Engineer: The binder covers a patch made mostly of loops, edged by strands, on a DUF3347 domain-containing protein from Formosa.

The target sequence: MKNVKHIINATVLGIALISVVSCKNETKEKSVETAVESSKENTVEVVQAKPKFKAANVTATFQNYIKLKDALVNTDAVAAKNGAELIANTTENSEIKALASAIASESDIAKQREQFSDLTTLLKPVLVANLSSGEIYEQHCPMALKDGANWFAVEKEINNPYYGDKMLHCGLVQETLQ

The starting minibinder, 68 residues long: MTLDELLAIRSEKMLRLQGAKSAEQLREHIDELKEFVANMPDDPEFEETREEMQRGIRFYEKRLAALQ

A model of the two together, with the target as the first chain:
């Protein structure tokens, strides 16, 4: 499937504000009256909305997972420990907590990356069960680790956490969670 | 050939596989990578990279078979 257009910037314009109006004044008001409807969500175009989850702790866990992923993309073992500690302090899943705690105690970037792959595997069913809107891209690099490895991202662009700068763009979107 | 040169070739070959736009193009890139791996110097320093490329070959062969 060809990529859907990335229109984060497009028509973007604080469309959210519109919803705000509708609640009270009705907007109609002001012009509102003006109408708000006019600008309503013609966003049938590709808009990379942030993913939303049913449970707040899953939202926080995923946000902290992204911090950990980005630290590994930058080959920053200290930032990776910090991101993993945040995951361990926010998740309600005991297996994810244990593995995130192990990453937070690990100083070797290569071992952190191995553990990160296992963490990604544990996280997938939690994301699938909790995702209520938006999209998450499961990405894959076939050369990473022993048998290939995956990660989640909110962007389609490939920024590989297993290689960092040594092969930053190795990977493809293997699945879209929505 | 140095290790740095090998790593650059590995990265280029992988990007070509990722970018293949048809089964025929994918096949061609797989065959090119197989030939490159078969002709690599037998240097222990290259072995990890050889294994990486062999994993890539196996992955894309499965992908090619799924297109058939």
């Amino acid at each position: 499937m060809k990529n859907v257009k990335h229109i984060i910037n497009a028509t973007v314009l604080g469309i959210a504000l519109i919803s705000v109006v509708s609640c009270k004044n009705e907007t109609k008001e002001k012009s509102v009256e003006t109408a708000v409807e006019s600008s309503k969500e013609n966003t049938v175009e590709v808009v990379q909305a942030k993913p939303k989850f049913k449970a707040a702790n899953v939202t926080a866990t995923f946000q902290n997972y992204i911090k950990l992923k980005d630290a590994l993309v930058n080959t920053d073992a200290v930032a990776a420990k910090n991101g993993a500690e945040l995951i361990a302090n926010t998740t309600e899943n005991s297996e994810i907590k244990a593995l995130a705690s192990a990453i937070a105690s690990e100083s070797d970037i290569a071992k952190q990356r191995e553990q990160f792959s296992d963490l990604t595997t544990l996280l997938k069913p939690v994301l699938v069960a909790n995702l209520s809107s938006g999209e998450i891209y499961e990405q894959h690099c076939p050369m990473a680790l022993k048998d290939g490895a995956n990660w989640f991202a909110v962007e389609k662009e490939i920024n590989n956490p297993y290689y960092g700068d040594k092969m930053l763009h190795c990977g493809l979107v293997q699945e879209t969670l929505q | 050939m140095t290790l740095d040169e090998l790593l650059a070739i590995r990265s280029e070959k992988m990007l070509r596989l990722q970018g293949a736009k048809s089964a025929e193009q994918l096949r061609e890139h797989i065959d090119e990578l197989k030939e490159f791996v078969a002709n690599m110097p037998d240097d222990p320093e290259f072995e990890e990279t050889r294994e990486e490329m062999q994993r890539g070959i196996r992955f894309y062969e499965k992908r090619l078979a799924a297109l058939q």

Analyst: The binder's first helix lies along target Met143 and the loop from Met167 to Gly171. Its third helix meets the stretch from His140 to Lys146, plus Tyr163 and Leu172. All structures and binding effects here are computational predictions, with no experimental measurements behind them.

Engineer: Should a mutant with glutamine 18 to leucine and tyrosine 60 to phenylalanine bind worse than its parent, the starting design?

Analyst: Yes, it is predicted to bind worse, and has no reliable placement. In the parent, Gln18 hydrogen-bonds to the backbone of target His169 and Gly171, while Tyr60 only grazes Pro142 and Leu172. Both mutations remove polar groups, and this mutant cannot separate their effects.

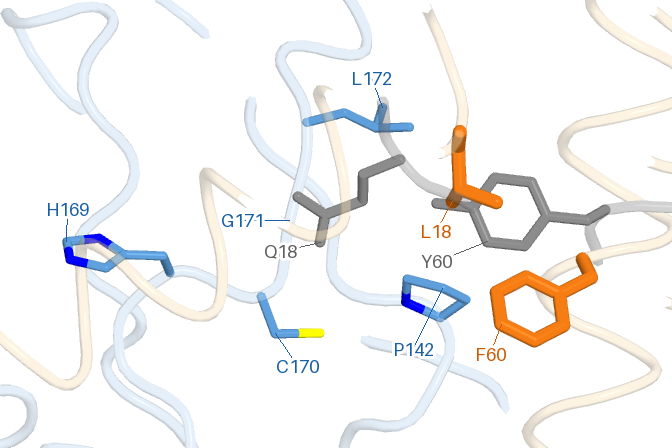
Glutamine 18 to leucine and tyrosine 60 to phenylalanine, overlaid on the parent's pose near His169, Gly171 and Leu172, with old side chains gray, new ones orange and target residues blue. In every panel, a dashed line is a polar contact in that particular model; the text counts only contacts that most of the models share.

Engineer: Is glutamine 18 to leucine tolerated alone?

Analyst: No, predicted affinity falls, again with no dependable pose. Leucine is similar in size but has no amide, so it probably leaves the target loop's backbone without a hydrogen-bonding partner.

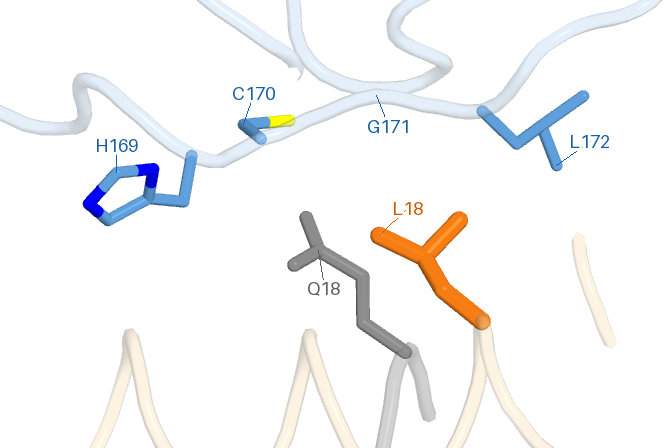
Glutamine 18 to leucine beside target His169, Cys170 and Gly171.

Engineer: Is glutamate 52 to arginine, in the third helix, worse for binding?

Analyst: Yes, it is predicted to be worse. Glu52 rests against target Met143 and Tyr163 and hydrogen-bonds to the tyrosine. The mutant's position is uncertain, but a longer, positive side chain is presumably a poor substitute for that acceptor.

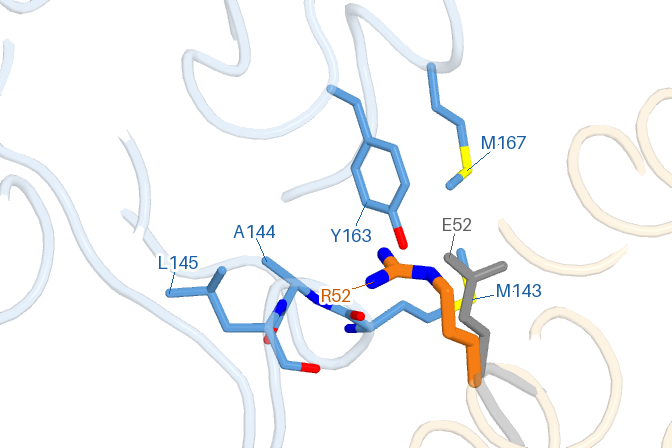
Glutamate 52 to arginine, overlaid on the parent's pose near target Met143 and Tyr163.

Engineer: Should arginine 55 to lysine bind worse than the parent?

Analyst: Yes, weaker binding is expected, and no clear pose emerges. Arg55 hydrogen-bonds to the backbone of target Met143 and Leu145 and leans on Lys146. Lysine keeps the charge, so arginine's reach and broad guanidinium group may be what counts.

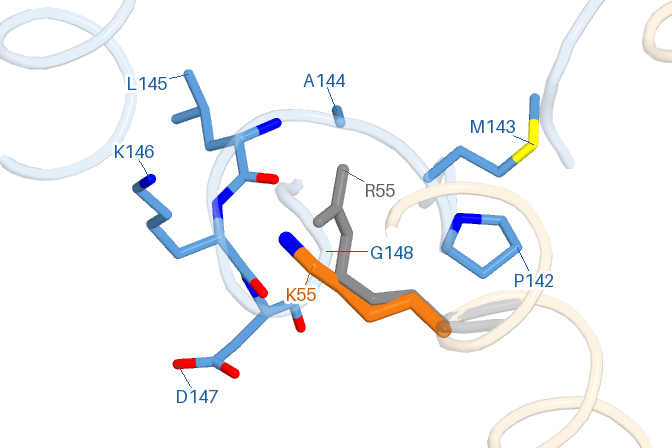
Arginine 55 to lysine, overlaid on the parent's pose near target Met143, Leu145 and Lys146.

Engineer: Is arginine 10 to methionine, in the first helix, tolerated?

Analyst: Yes, with predicted affinity about unchanged, so the parent stays. Either side chain touches target Met143 and Met167, although binder Met14 loses Met167 in the mutant. The charge here seems dispensable.

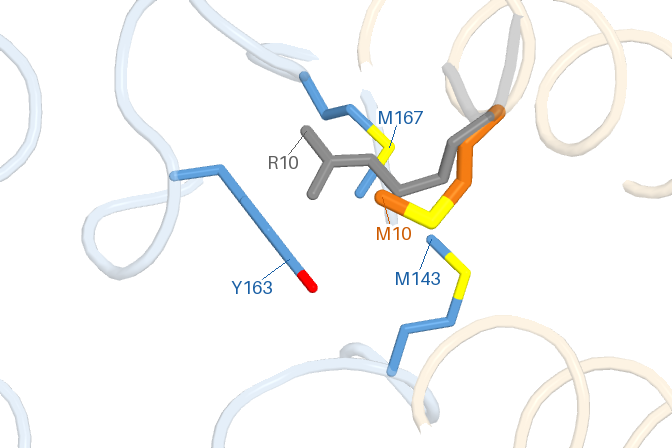
Arginine 10 to methionine near target Met143 and Met167, with the old binder overlaid on the new pose.

Engineer: Is the leucine 7 to tyrosine mutant worse at binding?

Analyst: No, it is predicted to be far better, and becomes the parent. Neither residue holds a steady target contact from this first-helix position, and binder Ser11 loses its packing with Met167. The contacts do not explain the gain.

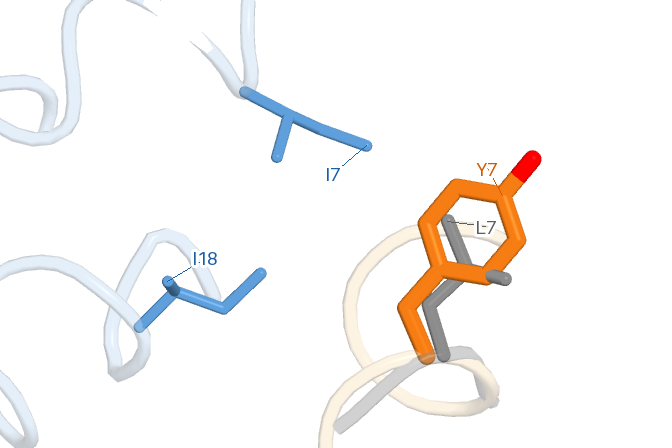
Leucine 7 to tyrosine with target Ile7 and Ile18, the old binder overlaid on the new pose.

Engineer: Should glutamate 5 to isoleucine, tyrosine 7 to phenylalanine and methionine 14 to isoleucine together bind worse?

Analyst: Yes, far worse by prediction, with no trustworthy pose. Glu5 and Tyr7 have no steady target contacts in the parent, whereas Met14 nestles against Met143, Met167 and Cys170. Branched isoleucine may fit there less well than flexible methionine, but any of the three mutations could contribute.

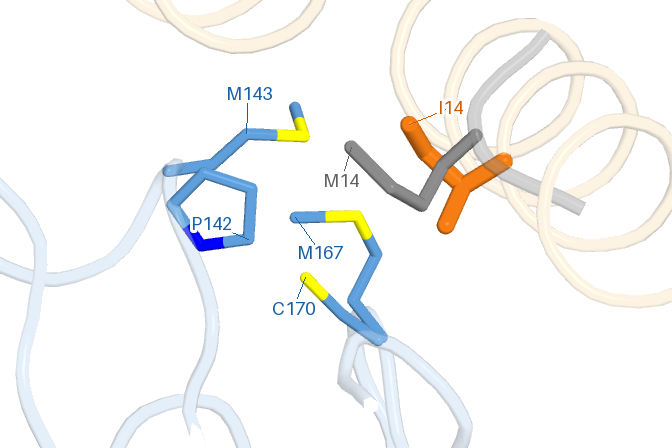
Methionine 14 to isoleucine among target Met143, Met167 and Cys170.

Engineer: Is glutamate 45 to phenylalanine with arginine 55 to asparagine tolerated?

Analyst: No, computed affinity drops and the binder shifts. Position 45 makes no lasting contact either way. Asn55 bonds to the backbone of target Lys146 in place of Met143 and Leu145. It may be too short for arginine's role, though that mutation is not isolated here.

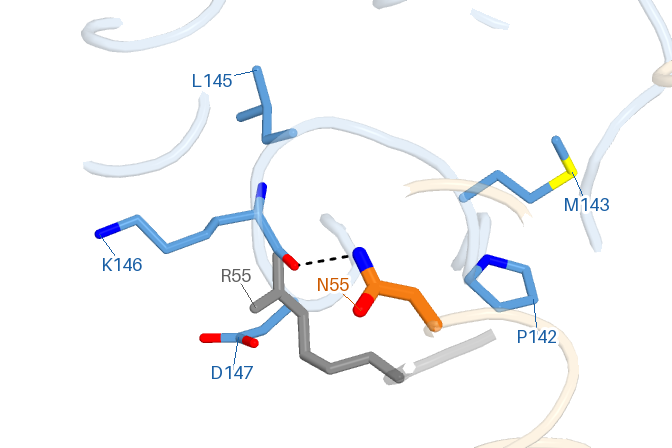
Arginine 55 to asparagine near target Met143, Leu145 and Lys146.

Engineer: Is a mutant with serine 11 to glutamate and lysine 13 to phenylalanine worse?

Analyst: No, it is predicted to bind better, and both mutations carry forward. Ser11 only brushes target Lys166 and Met167, while the longer Glu11 settles against Met167 in a shifted pose. Position 13 has no steady contact before or after. The added reach may help, but the gain belongs to the pair.

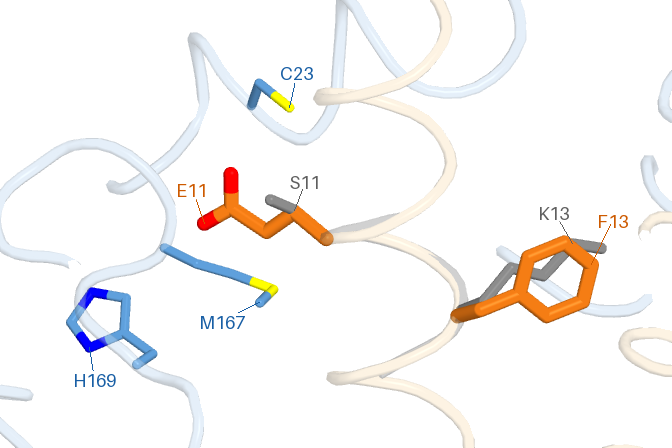
Serine 11 to glutamate and lysine 13 to phenylalanine, with target Met167 and His169, the old binder overlaid on the new pose.

Engineer: On this parent, should arginine 55 to lysine bind worse?

Analyst: Yes, it is again expected to bind worse. The binder shifts, and Lys55 keeps the backbone bonds to target Met143 and Leu145 but lies against Met143 instead of Lys146. Those bonds alone seem insufficient, suggesting that arginine's shape matters too.

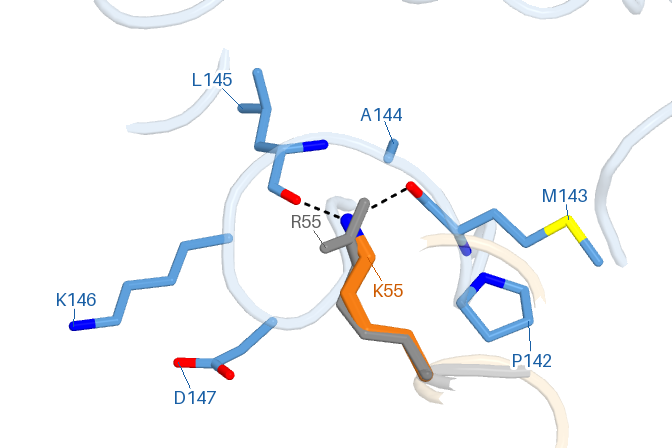
Arginine 55 to lysine beside target Met143, Leu145 and Lys146.

Engineer: Is isoleucine 9 to asparagine with glutamate 28 to tyrosine tolerated?

Analyst: Yes, predicted affinity is about the same, and the parent stays. The pose moves, but these positions, in the first and second helices, have no steady hold on the target in either design.

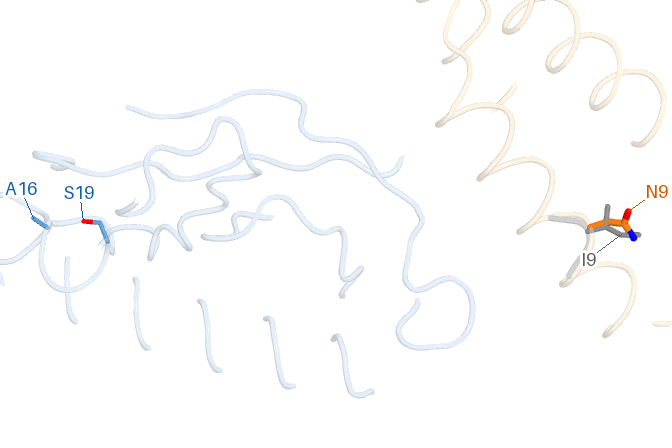
Isoleucine 9 to asparagine with target Ala16 and Ser19.

Engineer: Is a mutant with methionine 14 to threonine, alanine 20 to valine and histidine 29 to valine worse?

Analyst: Yes, it is predicted to be worse. Thr14 keeps target Met167 and Cys170 but loses His169, and neither valine engages the target. As the binder shifts, its Glu11, Leu15 and Gln18 gain contacts with His169, but Gln18 loses Cys170 and Gly171, including the Gly171 backbone bond. A short, branched residue at 14 may be responsible, though the valines cannot be excluded.

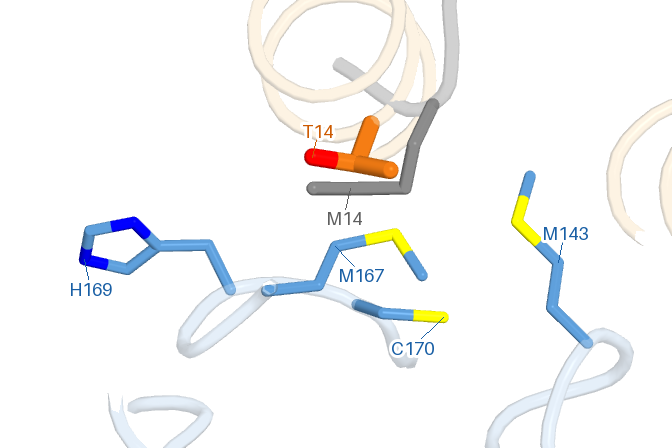
Methionine 14 to threonine near target Met167, His169 and Cys170.

Engineer: Should arginine 16 to methionine with leucine 33 to alanine bind worse?

Analyst: No, it should bind better by prediction, and becomes the parent. Met16, in the first helix, reaches target Ile7, where arginine had no steady contact. Position 33, in the second helix, stays out of contact, and binder Arg10 loses Met143 as the pose shifts. The new hydrophobic contact may help, but neither mutation is assessed alone.

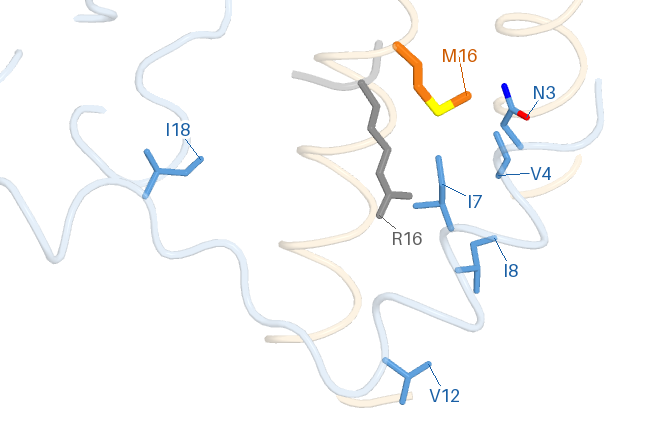
Arginine 16 to methionine near target Val4, Ile7 and Ile8.

Engineer: Are aspartate 4 to glutamate, glutamine 18 to leucine and histidine 29 to tyrosine tolerated together?

Analyst: No, the predicted loss of affinity is large, and the pose is unresolved. Asp4 and His29 have no steady target contacts in the parent. Leu18 cannot make glutamine's backbone bonds to His169 and Gly171, and its earlier result alone makes it the likeliest cause.

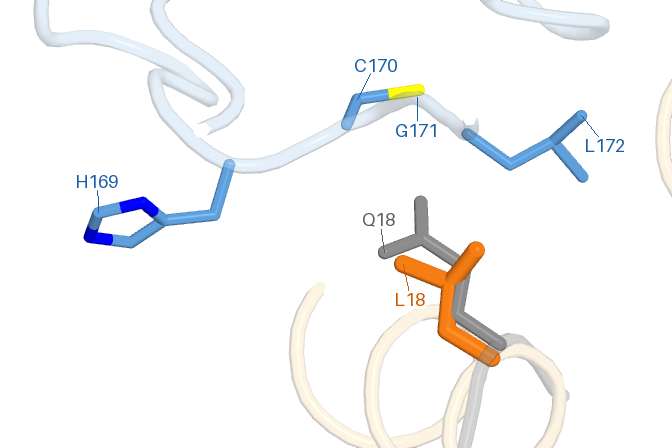
Glutamine 18 to leucine, overlaid on the parent's pose near target His169, Cys170 and Gly171.

Engineer: Is a mutant with arginine 10 to alanine, glycine 19 to serine and histidine 29 to tyrosine worse?

Analyst: No, it is predicted to be better, and all three carry forward. Ala10 touches target Met143 where Arg10 touched Met167, while positions 19 and 29 stay out of contact. In the shifted pose, binder Tyr7 gains Lys166 and Met167, and Glu11 gains Met167. Met14 loses Met167 and His169, and Gln18 loses its His169 bond. Alanine may make room for its neighbors, but the credit cannot be divided.

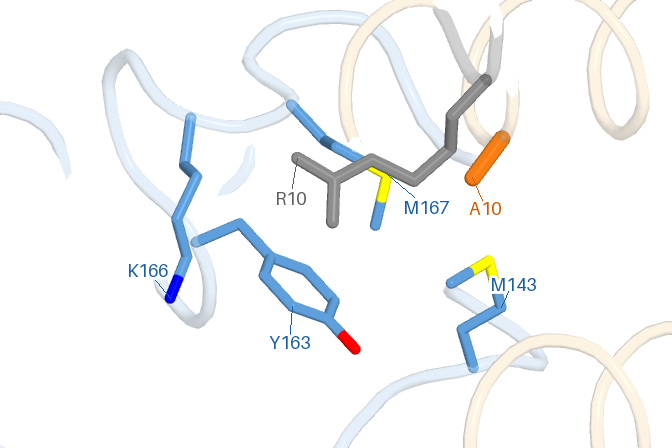
Arginine 10 to alanine near target Met143, Lys166 and Met167.

Engineer: Which design is best overall?

Analyst: That last mutant, which has a confidently modelled interface and is predicted to bind far better than the start.

Its sequence: MTLDELYAIAEEFMLMLQSAKSAEQLREYIDEAKEFVANMPDDPEFEETREEMQRGIRFYEKRLAALQ

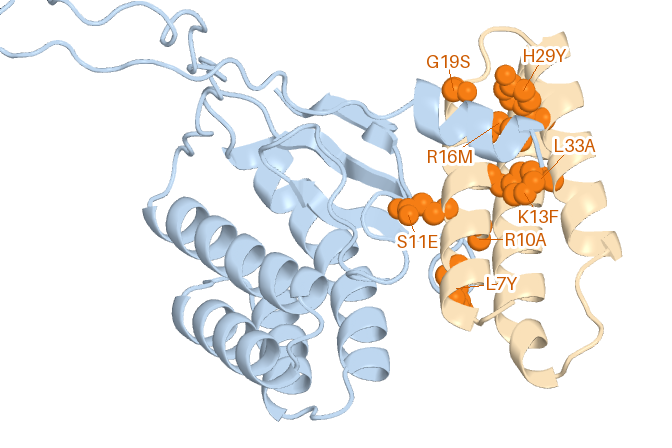
The final complex, with the target pale blue, the binder pale orange and side chains that differ from the start as orange spheres.

Engineer: What does this target want from a binder?

Analyst: The predictions favor nonpolar packing around target Met143 and Met167, with polar side chains that reach the loop backbone. On the binder's first helix, that means tyrosine at 7 against Lys166 and Met167, and flexible methionine at 14 against Met143 and Cys170. Glutamate at 11 bonds to the backbone of Leu168, His169 and Cys170, while alanine suffices at 10. Glutamine is favored over leucine at 18, although in the final model it simply rests on Leu172.

On the third helix, they favor Glu52 bonding to target Tyr163 and Arg55 bonding to the backbone of Met143 and Leu145. Aromatic Phe59 covers His140, Pro142 and Leu172, though it is never varied. The predictions weigh against leucine at 18, arginine at 52 and lysine at 55. Less certainly, since they appear only in combinations, they also disfavor asparagine at 55 and isoleucine or threonine at 14.